A surface that mixes methionines, prolines and alanines with charged side chains and exposed backbone poses a chemical problem: a binder must cover the greasy parts without stranding polar groups that lose their water. Here that surface belongs to a blue (type 1) copper domain-containing protein, and its partner is a helical minibinder of 67 residues. Every structure and binding change below is a computational prediction, not an experimental observation.

Target: MNGTLLRITQITVLAALLGTGTAFAAGAHGEHAGHAMPAASAPIGTPGDAARVTRSIDIDMTDAMRFTPAQVQVKAGETVRFNVRNSGRIRHEMVLGSDADLQAHYAMMMKDPGMRHEEANAVSLDGGKSGQIVWKFDRAGTVSFGCLEPGHYAAGMKGAVSVQ

Starting binder: MSEEEREYARTYLRMIRISGRQLEEVIEKDDLSPEEAEELLENFIEMLRAMEREFREVMRRIREARQ

Structure prediction before any mutation:
């Protein structure tokens, strides 16, 4: 019952977006999400080839809800390896995305904490663990990253990649 | 409070509950010293303070959008 009240308010905001054809760009039918899309349609870049990495960047995640560094610079066309460590005890993740996509995924995590998009743009790490993201940054601009564990993104656990 | 404000407040409280459960799971699984447990709690409280600042800002923006 309590979830119904939250969904009614969330649905009202989302229904305004969904009722206008949210199965399209902002609300397109979800049936096309299952098809692999060409890399040219990916605004943040594409999964990188480990053999083509030109640069490695170390990222630390802490229980203070911070990435260190939280701002990094890369070149357009560059394939980068992020060596990600969780030096804390609480589970953290690093998810690359547009600012809008990260906000949308965070909202979905609130409704279904077990749901994950398993993609090459992310790594989820228990405390003390390490992992990698290998990513090719195709276009100049900003690519955001964040931790989408409940409470962490809202607490400011965010960063950005400046692609020049 | 408007319905949008009320729904945001309930969502915010749900985040706190889930985050608290995550901390509880760490405390139950890990062999923590008292000092380590205090540090985890301290970091959790600082997270809540940061979340409170964002909550106030979001509520302010919701009110302004209804002018």
């Amino acid at each position: 019952m309590n979830g119904t009240l939250l969904r009614i308010t969330q649905i009202t905001v989302l229904a305004a977006l969904l009722g206008t054809g949210t199965a399209f760009a902002a609300g397109a039918h979800g049936e096309h999400a299952g098809h692999a899309m060409p890399a040219a349609s990916a605004p943040i870049g594409t999964p990188g080839d480990a053999a083509r990495v030109t640069r490695s960047i170390d990222i630390d995640m802490t229980d203070a809800m911070r990435f260190t560094p939280a701002q990094v610079q890369v070149k357009a066309g560059e394939t980068v390896r992020f060596n990600v460590r969780n030096s804390g005890r609480i589970r953290h993740e690093m998810v690359l995305g547009s600012d809008a996509d990260l906000q949308a995924h965070y909202a979905m995590m609130m409704k279904d904490p077990g749901m994950r998009h398993e993609e090459a743009n992310a790594v989820s790490l228990d405390g003390g663990k390490s992992g990698q993201i290998v990513w090719k940054f195709d276009r100049a601009g900003t690519v955001s990253f964040g931790c989408l564990e409940p409470g962490h993104y809202a607490a400011g656990m965010k960063g950005a990649v400046s692609v020049q | 409070m408007s319905e949008e404000e009320r729904e945001y407040a309930r969502t915010y409280l749900r985040m706190i509950r889930i985050s608290g459960r995550q901390l509880e799971e760490v405390i139950e699984k890990d062999d923590l010293s008292p000092e380590e447990a205090e540090e985890l709690l301290e970091n959790f409280i600082e997270m809540l303070r940061a979340m409170e600042r964002e909550f106030r800002e979001v509520m302010r923006r919701i009110r302004e959008a209804r002018q």

The binder's first helix runs from the target's Y106 and M110, past its P150, to its R89 and I90. The second helix lies against the target's D63, M65 and A155. Substitutions always refer to the binder, and each mutant is built on and compared with the running best, initially the starting design.

Where S19F is made, predicted affinity slips. The binder's serine hydrogen-bonds to the backbone of target P150. Phenylalanine reaches the target's M65 and H152 but cannot make that bond, and binder L40 loses touch with target R89. The added bulk seems a poor trade for a well-placed hydroxyl.

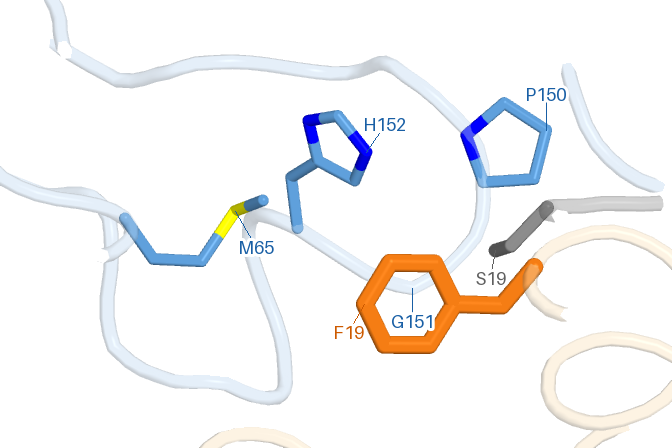
S19F beside the target's M65, P150, G151 and H152, with the old side chain gray, the new one orange and target residues blue. Each close-up shows one of several predicted models, with close polar atoms joined by dashes; some don't hold up in repeat predictions, and the text doesn't count them.

L40K is predicted to weaken binding sharply. Leucine rests against target R89; lysine keeps that contact and adds a salt bridge to target D63, while binder M47 moves off target M65. The new ion pair may not repay the cost of putting a positive charge beside an arginine.

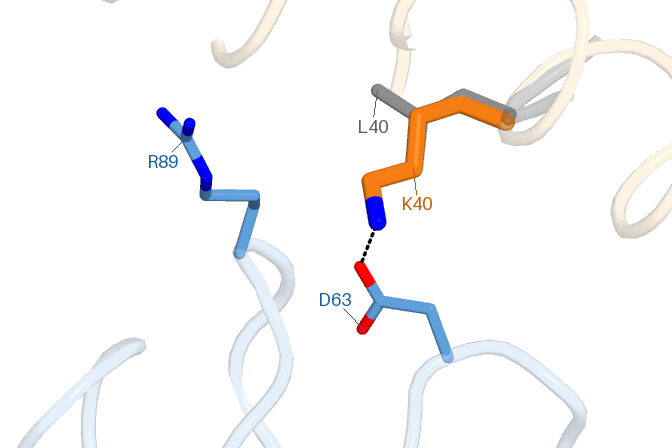
L40K with the target's D63 and R89, the old binder laid onto the new pose.

For E7R+M15I, computed affinity is essentially unaltered. Position 7 has no lasting contact with the target as either residue. M15 touches the target's Y106, M110, G151 and A154, whereas the shorter isoleucine meets only its M110 and P150, which suggests that methionine's wider reach is dispensable.

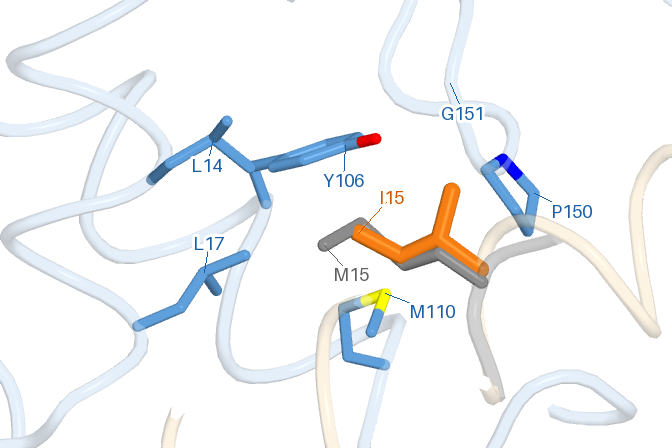
M15I among target residues including Y106, M110, P150 and G151, the old binder laid onto the new pose.

Once I18P is in the sequence, expected affinity is lower. Proline touches the target's P113 and P150 just as isoleucine does, though binder E54 parts from target A154. Proline lacks the backbone NH that a helix needs, so strain in the first helix is a plausible cause.

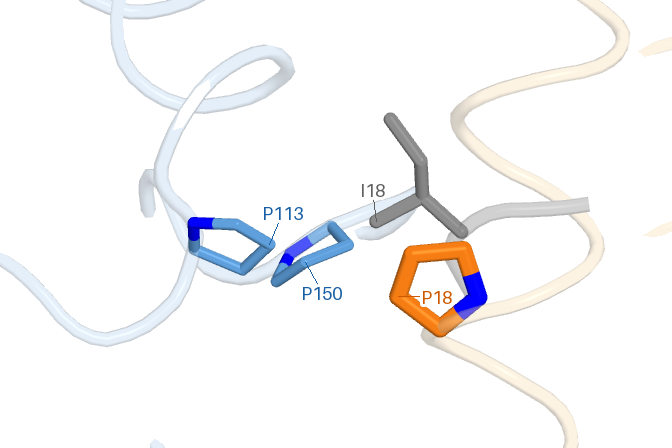
I18P next to the target's P113 and P150.

With N43L+M47A, predicted affinity plunges, and the binder can no longer be placed reliably. Beforehand, N43 lies against target D63, and M47 spans the target's M65 and A155. Alanine would give up most of that hydrophobic reach, but this mutant cannot separate the two substitutions.

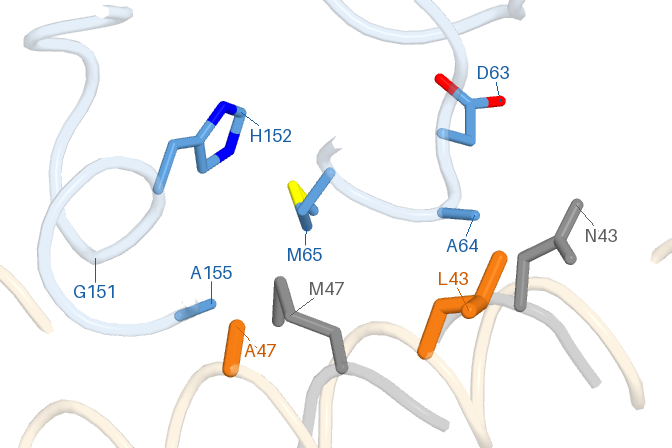
N43L+M47A near target residues including D63, A64, M65 and A155.

L40R+M51I weakens modelled binding, and the binder adopts a different pose. Position 40 leaves target R89 and only grazes target A15, while position 51 keeps target G151 but loses target A155. A positive charge at 40 again accompanies a loss, although the shorter, branched isoleucine could share the blame.

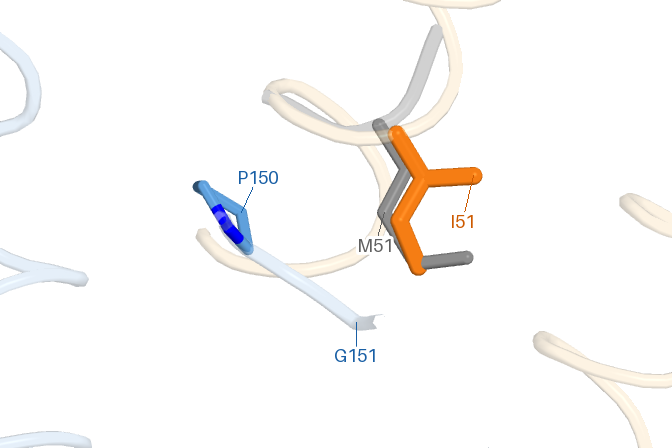
M51I by the target's P150 and G151, the old binder laid onto the new pose.

For M15E, predicted affinity is improved. Glutamate gives up methionine's contacts with the target's G151 and A154, stays against its Y106 and M110, and gains a hydrogen bond to that tyrosine. The side chain's carbon stem can cover nonpolar surface while its carboxylate accepts a bond from the tyrosine hydroxyl, which probably explains the gain. M15E is carried forward in the running best.

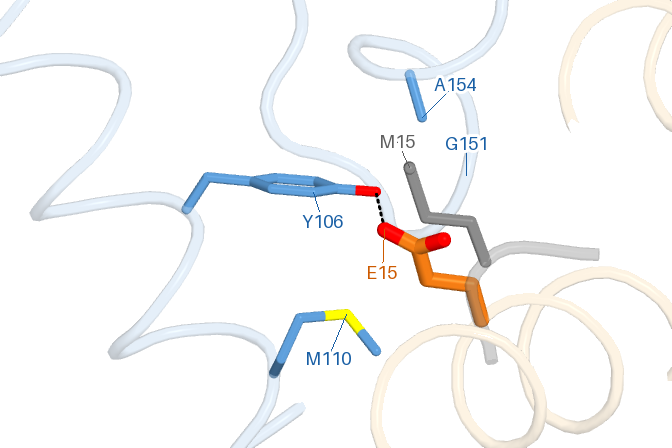
M15E with the target's Y106, M110, G151 and A154.

Once L32T+L40Y is in the sequence, expected affinity is far lower, and no dependable complex emerges. In the running best, L32 leans on target R89 and L40 nestles among the target's D63, R89 and I90. Threonine may offer too little nonpolar surface, or tyrosine too much bulk.

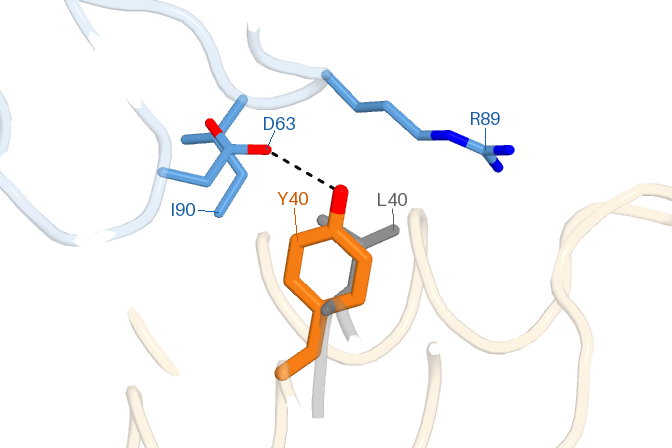
L40Y beside the target's D63, R89 and I90.

Where L32F+A50S is made, computed affinity is preserved. Phenylalanine takes over leucine's contact with target R89, and serine takes over alanine's with target A155, although binder D30 loses its salt bridge to the arginine. Both positions appear to allow some variation, but with no gain the pair is set aside.

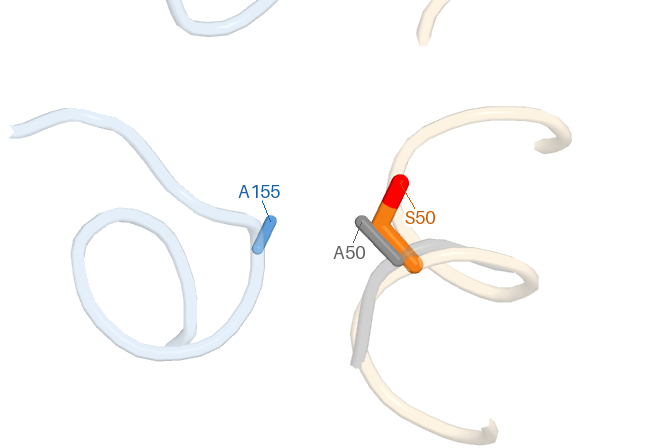
A50S against the target's A155, the old binder laid onto the new pose.

E57Q leaves predicted binding about the same. Neither glutamate nor glutamine engages the target consistently, so removing the charge has little to act on.

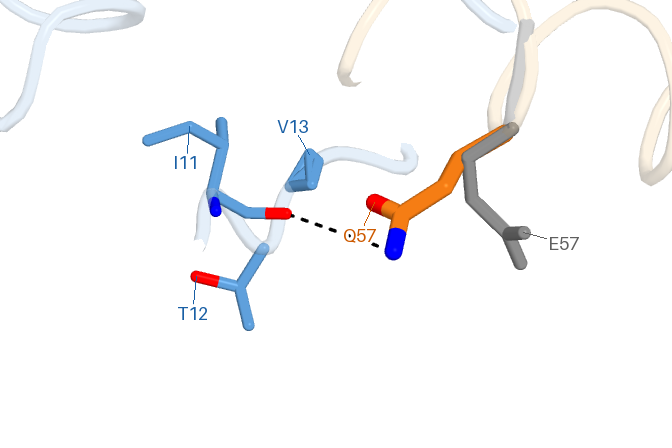
E57Q with the target's I11, T12 and V13, the old binder laid onto the new pose.

For I62M, modelled affinity is essentially unaltered. This position, near the end of the second helix, stays clear of the target with either hydrophobic side chain.

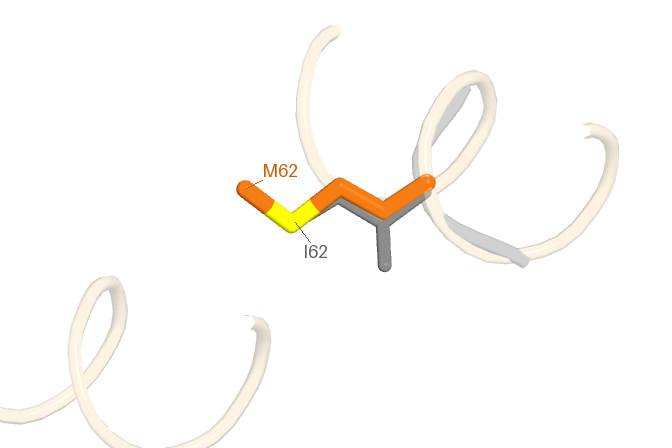
I62M, with the old binder laid onto the new pose and no target residue near enough to draw.

Once L32W+M51F is in the sequence, expected affinity is much lower, and the binder's placement becomes uncertain. The original leucine touches target R89 and the methionine touches target G151. A rigid ring may fit badly against that glycine, where the target's backbone lies close, but the bulky tryptophan could equally be responsible.

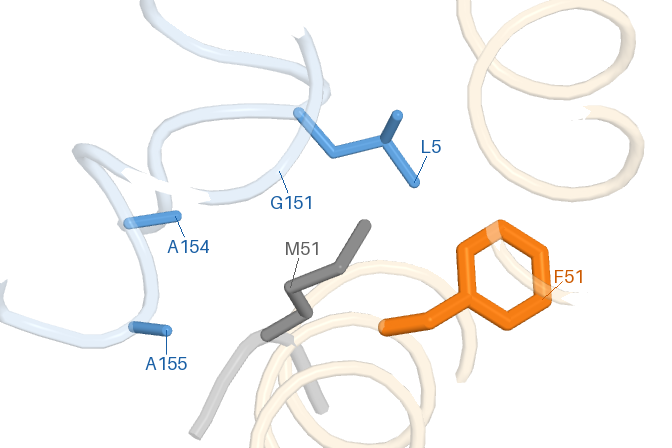
M51F near the target's L5, G151, A154 and A155.

Where V26E is made, predicted affinity drops steeply. Valine covers the target's R89 and I90; glutamate forms a salt bridge with the arginine but abandons the isoleucine. Binder D31 replaces D30 as another partner of that arginine, and binder K29 brings a like charge close to it. The likely lesson is that an extra ion pair cannot replace a snug hydrophobic contact here.

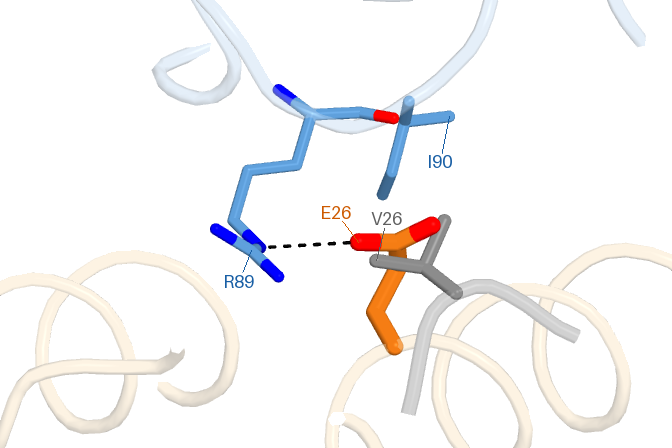
V26E facing the target's R89 and I90.

S19T+V26L is predicted to weaken binding. Threonine merely brushes the target's P150 and G151, without serine's backbone hydrogen bond, and leucine keeps target R89 but misses target I90. Binder Q22 also loses its hydrogen bond to target E149, and L40 its contact with target D63. Either substitution could be the cause, but both echo earlier losses at these positions, suggesting that shape matters even when chemistry is conserved.

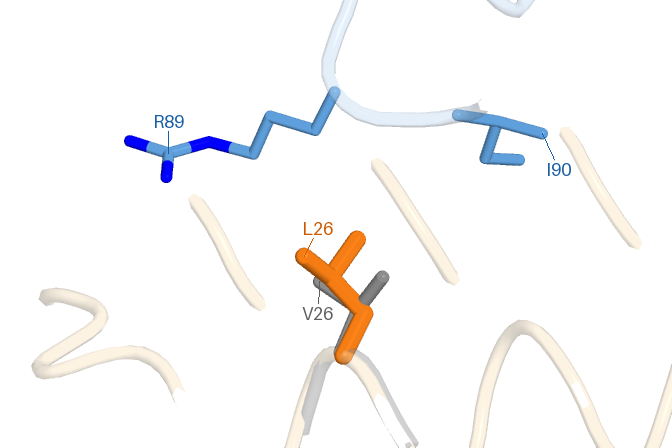
V26L with the target's R89 and I90, the old binder laid onto the new pose.

For R61K, computed affinity is about the same. The positive charge remains, and neither side chain settles against the target.

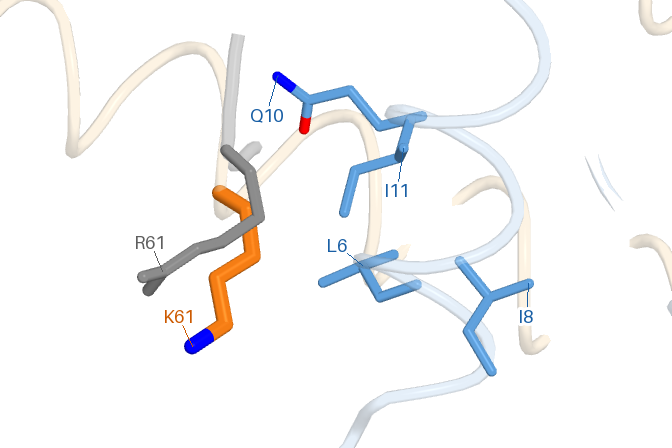
R61K with the target's L6, I8, Q10 and I11.

Once R14K+I62Q is in the sequence, expected affinity is nearly unchanged. Arginine both touches target M110 and hydrogen-bonds to its backbone, while lysine keeps only the touch. Position 62 remains out of contact, and binder Q22 picks up target I90. The lost bond is apparently minor or offset.

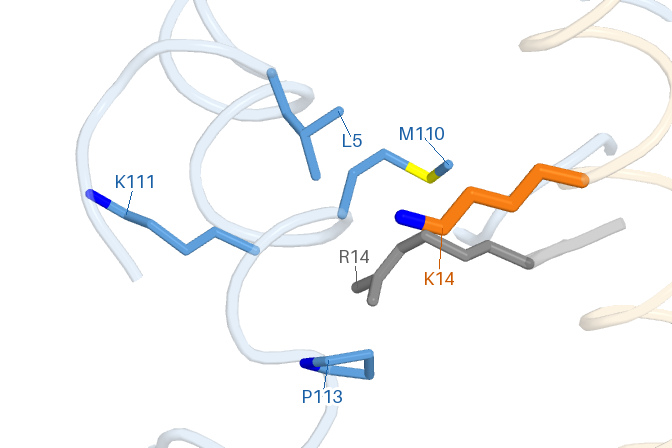
R14K near the target's L5, M110, K111 and P113, with the two side chains overlaid.

Where R61E is made, predicted affinity holds level. Arginine has no persistent partner on the target, and glutamate just skims its L6. Tolerance of a charge reversal suggests that this position contributes little.

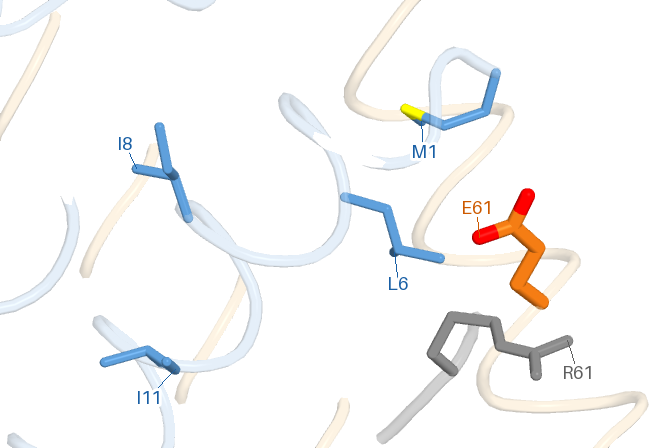
R61E with the target's M1, L6, I8 and I11.

N43L+F44Y strengthens predicted binding and becomes the running best. Leucine keeps asparagine's contact with target D63 and extends to target A64, plausibly burying more nonpolar surface. Position 44 makes no sustained target contact as either residue, though tyrosine could act through the binder's own fold, so neither substitution earns sole credit. Since N43L is compatible with a gain here, M47A becomes the likelier culprit in the earlier pairing.

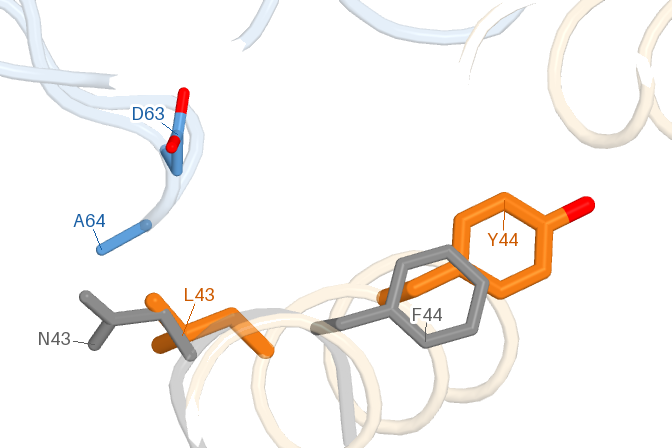
N43L+F44Y by the target's D63 and A64.

The best design overall carries M15E+N43L+F44Y. Its interface is modelled with confidence, and it is predicted to bind far better than the starting design.

Final binder: MSEEEREYARTYLREIRISGRQLEEVIEKDDLSPEEAEELLELYIEMLRAMEREFREVMRRIREARQ

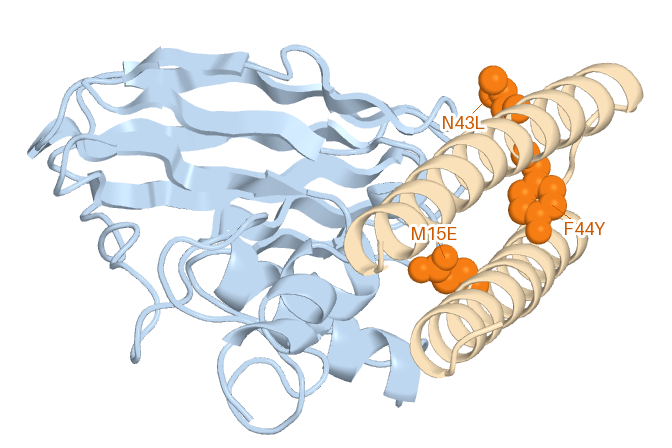
The whole final complex, with the target pale blue, the binder pale orange and the side chains that differ from the start as orange spheres.

On the first helix, the predictions favor a glutamate at binder position 15 to hydrogen-bond with target Y106, flanked by R14 and I18 over the target's M110, P113 and P150. Q22 supplies a hydrogen bond to target E149. Serine is preferred to the larger residues tried at 19, although its backbone bond is not among the final model's contacts.

Around the target's R89 and I90, they favor aliphatic side chains, valine at binder position 26 and leucine at 32 and 40, with the salt bridges left to D30 and E36. On the second helix, they favor L43, together with Y44, for the surface at the target's D63 and A64, and flexible methionines at 47 and 51 for its M65, G151 and A155.

The predictions argue against charge at binder position 26, positive charge at 40 and proline at 18. Less certainly, because the evidence comes from paired substitutions, they discourage shrinking 47 or placing aromatic rings at 40 or 51. The changes tried at 7, 57, 61 and 62, all outside the main interface, make little predicted difference.